# Nanobody substitutions against a terminase

The target is a terminase, a viral DNA-packaging protein, or possibly one domain of it. Its site is largely helical, with exposed leucines next to aspartates and other polar residues.

Target sequence: MAGFLEYPEFDWERPLVVQKKYVKSRDDLRIKLIRILQERKKYEEPFKDLVEQYISLWETSQLLRQDIKLNGIRIDGKKNDSVSLQVNVNKQMMVMLEKLGIEAKELKSEDGEDI

Starting nanobody: QWQLVESGGGLVQAGGSLRLSCTASGFTSIIYFLGWYRQTAGNEREWVALIVPVGVTDYADSVKGRFTISRDNAKNTVYLQMNSLKPEDTAVYYCTARVFPLVSPSIERYWGQGTPVTVSS

Predicted starting complex, target first:
Amino acid sequence: MAGFLEYPEFDWERPLVVQKKYVKSRDDLRIKLIRILQERKKYEEPFKDLVEQYISLWETSQLLRQDIKLNGIRIDGKKNDSVSLQVNVNKQMMVMLEKLGIEAKELKSEDGEDI
Amino acid sequence: QWQLVESGGGLVQAGGSLRLSCTASGFTSIIYFLGWYRQTAGNEREWVALIVPVGVTDYADSVKGRFTISRDNAKNTVYLQMNSLKPEDTAVYYCTARVFPLVSPSIERYWGQGTPVTVSS
């Protein structure tokens, strides 16, 4: 059912960028995207730019998730506008993976990456 | 301290166009969500359009196909291009920002002063 990307659970009550887990997750994702493209001999423009756009979308998605966790899906009886933006950002992330030729399942390996 | 300054409102005939601008200044962190709401007399503010820094947008159904939101990151400015205007678009248009500070999880929403738009029939 929920075949969408799984995200690590961060401390949603703290700024994300100061958390080592967040920075590691972002950097690991970037490295994995680059490695896949290098293996396919595609790590060049425009794909370099697409990787950075994907990372920016990922970061935006985490901020939207943080807002929803802290403030809820409704604020003062009205829909939190981060909810609809989250949908659109996630949709654009899938479009970006399609443009890169990368399936989402290729990015889900968080296990066994330790060195 | 941050500011949101709107401009571009005015009087226009139905079928005409206007371009609203909103310039953000004085912030120390990345503004992640910029957008436009509008308000008619006696009503709550109504969502119109939103844009995030990476360029993903969303629009209210009533304006899809007629309004386009964009941003110029170099100028910290967001624009609302309003085409095919209808009398029903008459409202005070407010720029809004949802700001995510780097060192605090306090997520804040800020509003501009509003710029009136009147669409005559």
């Amino acid at each position: 059912m929920a075949g969408f990307l799984e995200y690590p659970e961060f401390d949603w009550e703290r700024p994300l960028v100061v958390q080592k887990k967040y920075v590691k997750s972002r950097d690991d994702l970037r490295i994995k995207l680059i490695r896949i493209l290098q293996e396919r001999k595609k790590y060049e423009e425009p794909f370099k730019d697409l990787v950075e756009q994907y990372i920016s979308l990922w970061e935006t998605s985490q901020l939207l998730r943080q807002d929803i966790k802290l403030n809820g899906i409704r604020i003062d009886g009205k829909k939190n506008d981060s909810v609809s933006l989250q949908v659109n950002v996630n949709k654009q992330m899938m479009v970006m993976l399609e443009k890169l030729g990368i399936e989402a399942k290729e990015l889900k390996s968080e296990d066994g990456e330790d060195i | 301290q941050w500011q949101l300054v709107e401009s571009g409102g005015g009087l226009v005939q139905a079928g005409g166009s206007l371009r609203l601008s909103c310039t953000a200044s004085g912030f120390t962190s990345i503004i992640y969500f910029l957008g436009w709401y509008r308000q008619t007399a006696g009503n709550e503010r109504e969502w119109v359009a939103l844009i995030v820094p990476v360029g993903v947008t969303d629009y209210a159904d009533s304006v899809k196909g007629r309004f386009t939101i964009s941003r110029d990151n170099a100028k910290n400015t967001v624009y609302l291009q309003m085409n095919s205007l209808k009398p029903e678009d008459t409202a005070v248009y407010y720029c809004t920002a949802r700001v995510f500070p780097l060192v605090s999880p306090s997520i804040e929403r800020y509003w501009g002063q509003g710029t009136p738009v009147t669409v005559s029939s």

Every contact and binding outcome here is computed from predicted structures, not measured. Numbering runs sequentially along each chain and follows no antibody scheme.

At the start, the nanobody's CDR1 lies on target L63, L64 and L85, while CDR2 spans the helices bearing target T60 and N88. CDR3 pairs arginines with target D67 and D81 and reaches the loop around target P15. Each trial modifies the baseline, meaning the best design so far, and is judged against it. Substitutions are always in the nanobody.

## Trial 1: Y32→W, V54→T, F100→I, R109→Y

Together these substitutions are predicted to diminish binding sharply. In the baseline, Y32 and F100 rest on target L63, V54 meets target S56 and L57, and R109 forms a salt bridge with target D81. Tyrosine cannot supply that charge, but the variant has no reliable pose and the cause is not isolated.

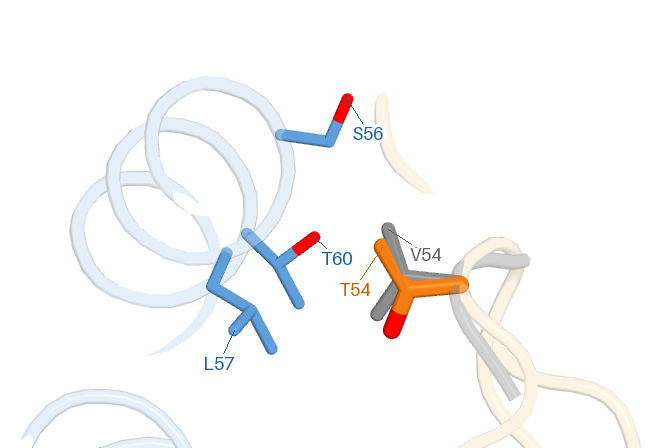
V54→T overlaid on the baseline pose, with the old side chain gray, the new one orange, and target S56, L57 and T60 blue. Each close-up shows one of several predicted models, with close polar atoms joined by dashes; the text goes by what most predictions agree on, which may be fewer bonds.

## Trial 2: V52→D, T57→N, F100→D

This variant is predicted to bind far worse, and its placement is uncertain. Baseline V52 in CDR2 sits against target T60 and L85, and F100 in CDR3 against target L63, so both aspartates plausibly bring charge onto nonpolar surface. T57 bonds to target N88 through its backbone, which asparagine could in principle preserve.

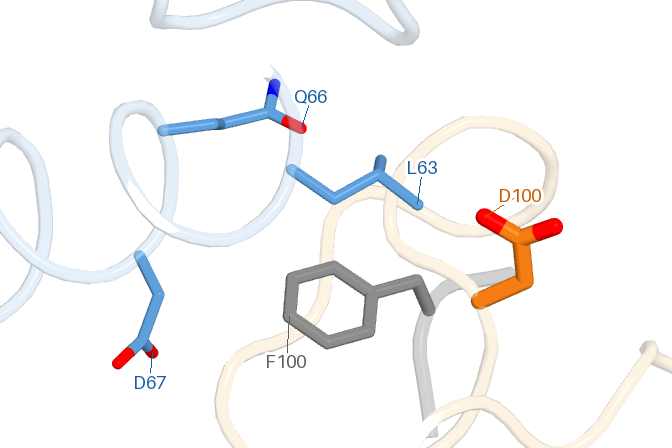
F100→D overlaid on the baseline pose, beside target L63, Q66 and D67.

## Trial 3: V54→Y, V56→Q, T57→L, S104→G

The modelled interaction gets much weaker, leaving no dependable pose. Baseline V54 fits against target S56 and L57, and V56 against target N88, V89 and Q92. Larger side chains may crowd this CDR2 patch and disturb the backbone bond from T57. S104 only grazes target P15, so it has little contact to lose.

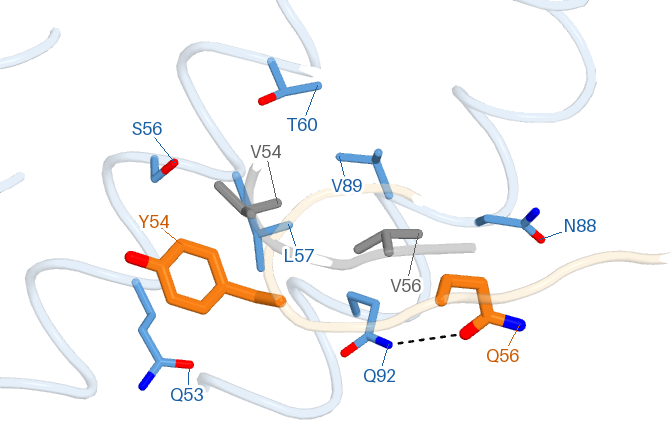
V56→Q and V54→Y among target S56, L57, N88, V89 and Q92.

## Trial 4: V52→A

Alone, V52→A is predicted to diminish binding. Valine covers target T60 and L85, and alanine may leave that surface underfilled in this version of CDR2. The variant cannot be placed well enough to check.

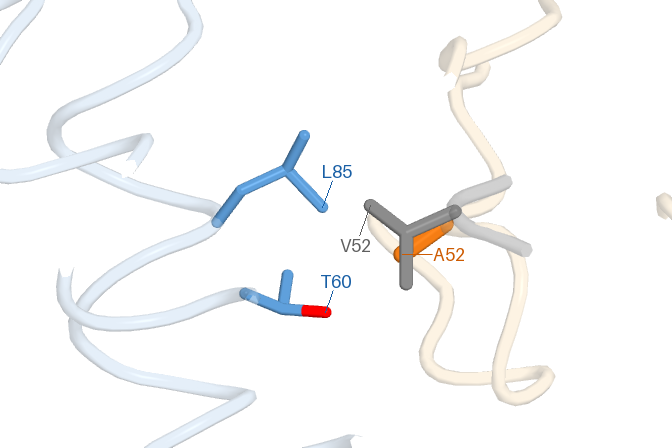
V52→A beside target T60 and L85.

## Trial 5: R109→Y

With R109→Y, the nanobody is predicted to bind far worse. No trustworthy pose emerges, but a neutral ring cannot replace this CDR3 arginine's salt bridge to target D81, which suggests that the charge pair matters. This substitution could be enough to explain trial 1.

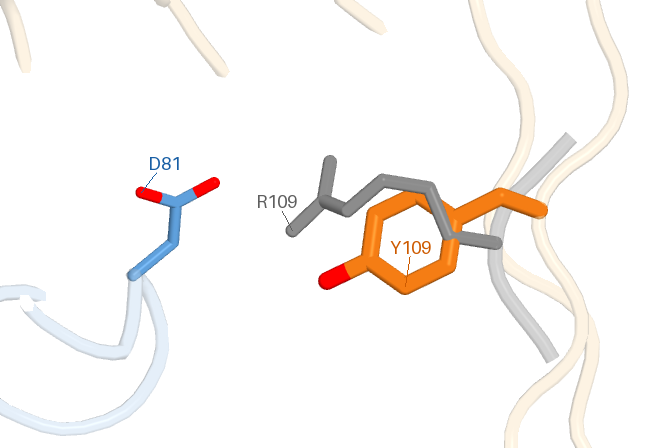
R109→Y beside target D81.

## Trial 6: Y32→D, V52→A, P105→G

This combination makes the modelled interaction much weaker, and its contacts are unresolved. It repeats the alanine of trial 4, puts a charge where Y32 meets target L63, and removes the proline lying along target E13, R14 and P15. The shares of the two new substitutions cannot be separated here.

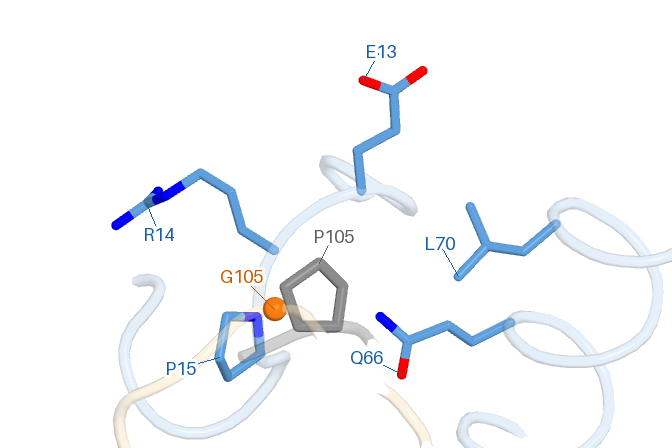
P105→G with target E13, R14, P15, Q66 and L70.

## Trial 7: V56→S

V56→S is predicted to diminish binding greatly. The baseline valine nestles among target N88, V89 and Q92. Serine is smaller and polar, so it probably fills that space poorly, although no reliable pose confirms this.

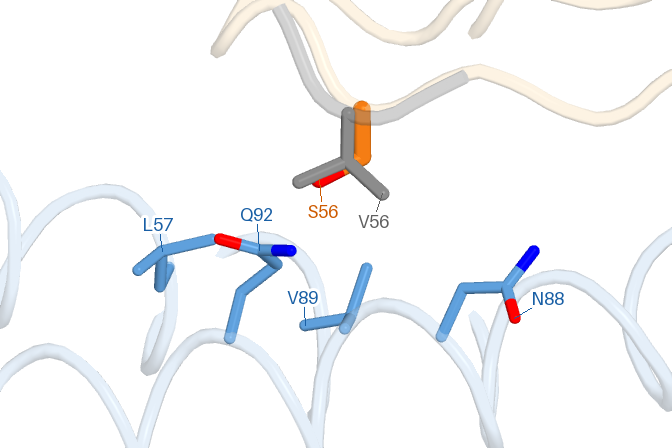
V56→S among target L57, N88, V89 and Q92.

## Trial 8: V54→T, V103→M, S104→L, I107→R

The variant is predicted to bind worse. In CDR3, I107 lies against target Q66 and D67, whereas arginine reaches target N71 and forms a salt bridge with target D76. L104 adds packing with target R14 and P15, while M103 stays peripheral. T54 keeps target S56 but loses L57. The new contacts apparently fail to repay those given up.

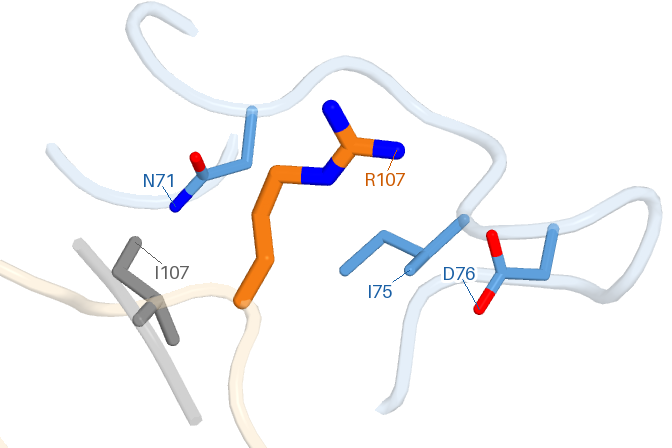
I107→R near target N71, I75 and D76, with the old binder overlaid on the new pose.

## Trial 9: Y32→D, L50→W, R98→D

Here the modelled interaction gets far weaker, with no convincing placement. Baseline R98 pairs with target D67 and D81, which would likely repel an aspartate. Tryptophan may also be too bulky where L50 meets target D81 and L85, and D32 again offers a charge to target L63.

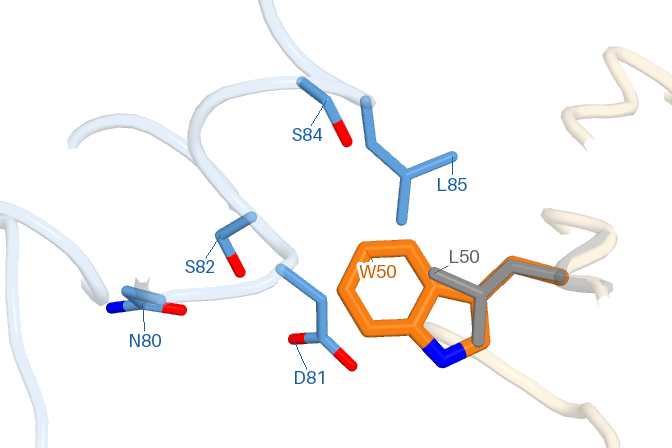
L50→W overlaid on the baseline pose, near target D81, S84 and L85.

## Trial 10: Y32→Q, L50→F, V52→I, R98→I

These substitutions are predicted to diminish binding, so the starting design remains the baseline. Isoleucine cannot form the salt bridges of R98, glutamine removes a ring from beside target L63, and positions 50 and 52 both grow next to target L85. Lost charge or crowding could be responsible, but the pose is too uncertain to tell.

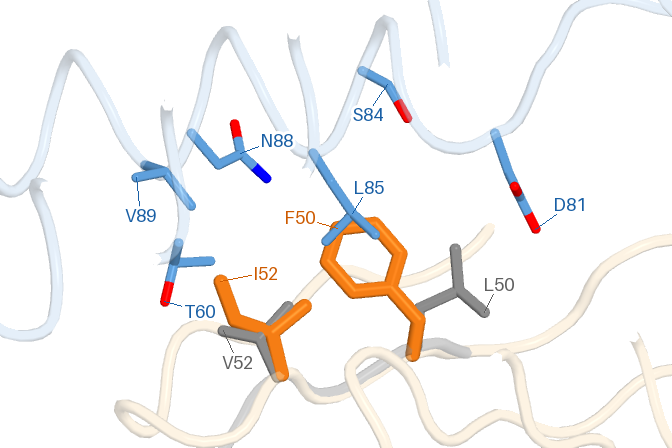
V52→I and L50→F overlaid on the baseline pose, near target T60, D81 and L85.

## Trial 11: P105→G

On its own, P105→G is predicted to boost binding, and it enters the baseline. Proline lies along target E13, R14 and P15, while glycine merely brushes E13. Reduced contact does not explain the gain, though a more flexible CDR3 may settle more comfortably. The loss in trial 6 therefore probably comes from the accompanying substitutions.

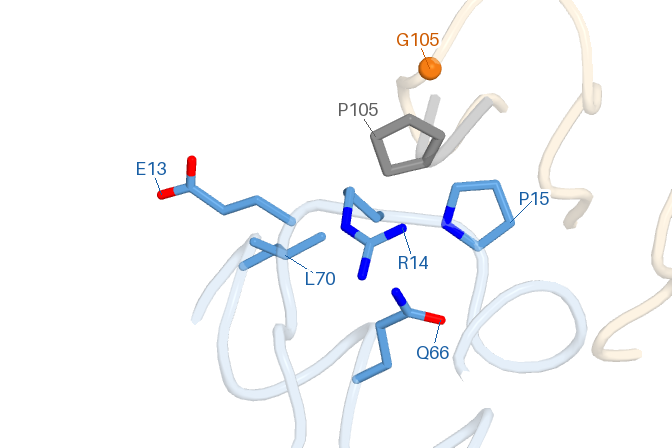
P105→G with target E13, R14, P15, Q66 and L70.

## Trial 12: Y32→V, R98→K, V99→S

The modelled interaction gets stronger, and all three substitutions carry forward. In the current baseline, R98 forms a salt bridge only with target D67. Lysine bridges both target D67 and D81 and hydrogen-bonds to target N80, suggesting a better fit for the same charge.

In CDR1, valine gives up tyrosine's contacts with target Q66 and D67, keeps L63 and adds L64. Position 99 has no persistent contact before or after. No single substitution can take the credit.

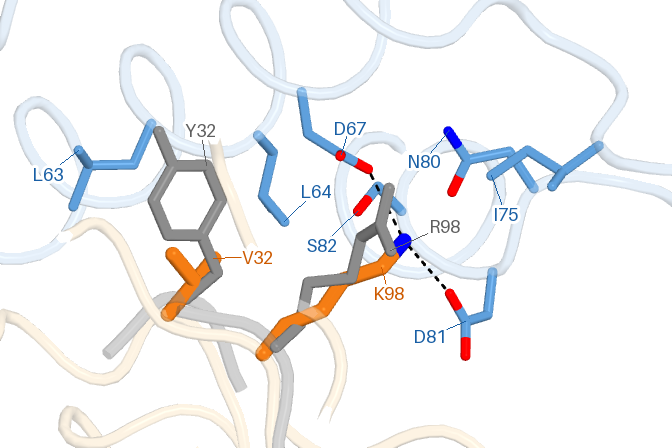
R98→K and Y32→V with target L63, L64, D67, N80 and D81.

## Trial 13: I30→R, V52→A, T57→A, D58→G

This variant is predicted to bind better and becomes the baseline. G58 gives up aspartate's hydrogen bonds to target S84 and N88, and A52 only skims target T60 and L85. A57 retains the backbone bond to target N88, while position 30 stays marginal.

Elsewhere, F33 gains target T60 and L63 and framework W47 gains target D81, although V32, F33 and F100 each shed a contact. A trimmer CDR2 may let the aromatic rings sit closer. Since V52→A is unfavorable alone in trial 4, its cost is either outweighed here or dependent on its neighbours.

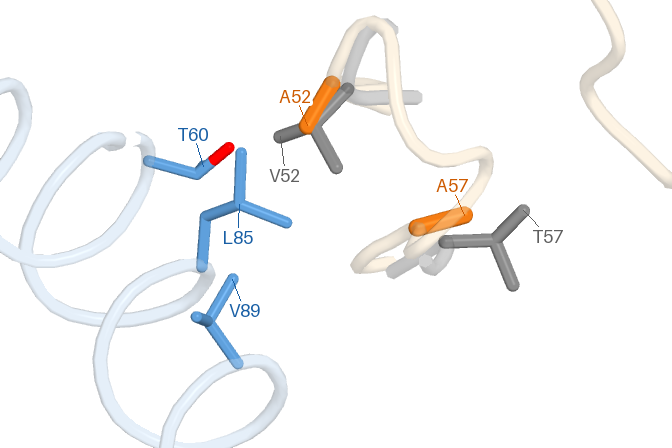
V52→A and T57→A near target T60, L85 and V89.

## Trial 14: F33→L, I51→V, V54→I, V103→S

The modelled interaction gets weaker with this set. F33 spans target T60, L63, L64 and L85, but leucine reaches only L64, making the lost ring a plausible though unisolated cause. I54 trades target S56 for Q53, and K98 loses its packing against target D67. Positions 51 and 103 have little contact either way.

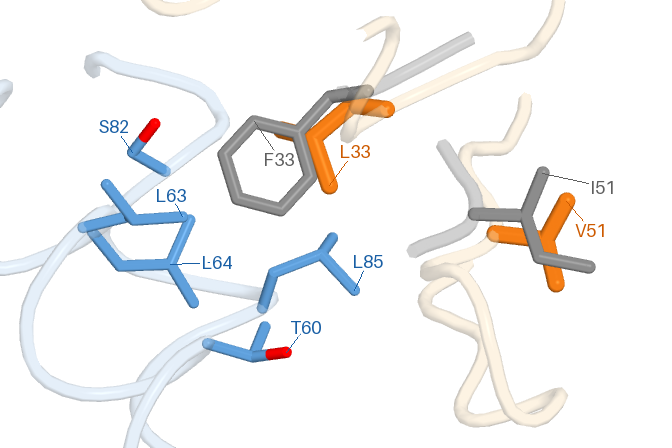
F33→L and I51→V with target T60, L63, L64, S82 and L85.

## Trial 15: F100→I

F100→I is predicted to diminish binding severely. Isoleucine still touches target L63, but other CDR3 packing disappears: K98 with target D67, P101 with target P15, and I107 with target Q66. New backbone hydrogen bonds from G105 to target E13 and Q66 do not compensate. The phenyl ring may therefore help organize the loop as well as cover the leucine.

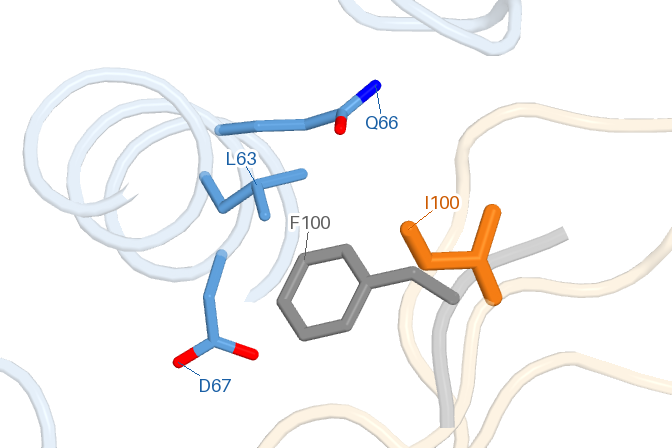
F100→I beside target L63, Q66 and D67.

## Trial 16: V56→L

With V56→L, the nanobody is predicted to bind far worse and has no dependable pose. Leucine is hydrophobic like valine but extends further. Taken with the serine and glutamine variants, this suggests that the space by target N88, V89 and Q92 selects for valine's size and shape.

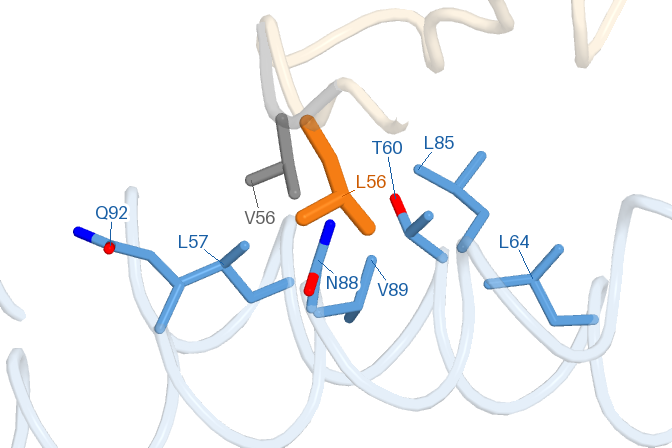
V56→L overlaid on the baseline pose, near target L57, N88, V89 and Q92.

## Trial 17: V32→N, L102→G, V103→A, S104→R

The modelled interaction becomes much weaker, and the baseline stands. N32 still meets target L63, but with a polar amide. Positions 102 to 104 lose their light contacts around target P15, and K98 no longer packs against target D67. These modest changes do not fully explain so large a drop, and an altered CDR3 shape may contribute.

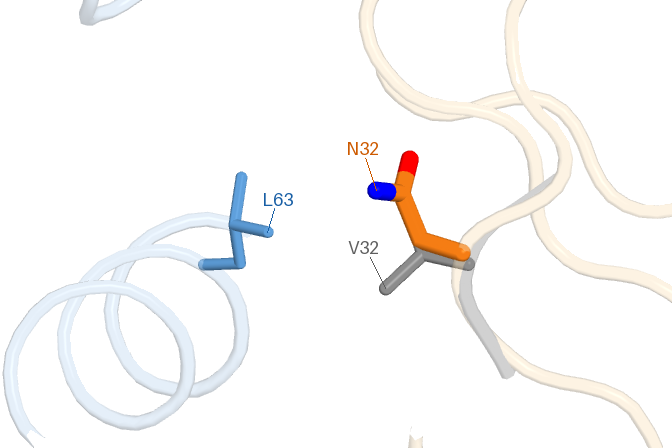
V32→N beside target L63.

## The resulting design

The best design comes from trial 13 and is predicted to bind far better than the start. It carries I30→R, Y32→V, V52→A, T57→A, D58→G, R98→K, V99→S and P105→G.

Final nanobody: QWQLVESGGGLVQAGGSLRLSCTASGFTSRIVFLGWYRQTAGNEREWVALIAPVGVAGYADSVKGRFTISRDNAKNTVYLQMNSLKPEDTAVYYCTAKSFPLVSGSIERYWGQGTPVTVSS

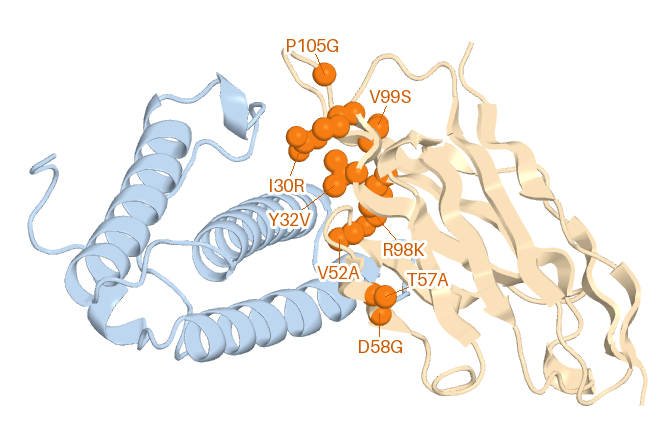
The final complex, with the target pale blue, the nanobody pale orange and side chains that differ from the start as orange spheres.

## What this target wants from a binder

The predictions favor nonpolar cover over target L63, L64 and L85, supplied by aromatic F33 and F100 alongside V32 and L50. They also favor compact valines in CDR2, with V54 against target S56 and L57 and V56 against target N88, V89 and Q92.

Target D67 and D81 call for positive partners, here K98 and R109. Around them, I107 lies on target Q66 and D67, framework Y37 and W47 contact target D81, and framework E44 pairs with target K78. Single substitutions give the clearest support for keeping V56, F100 and R109, and for glycine at 105. Small residues at 52, 57 and 58 are favored only as part of a group.

The models argue against removing the positive charges at 98 and 109, placing aspartates by the target's leucines, replacing the rings at 33 and 100 with aliphatic side chains, and shrinking or enlarging V56.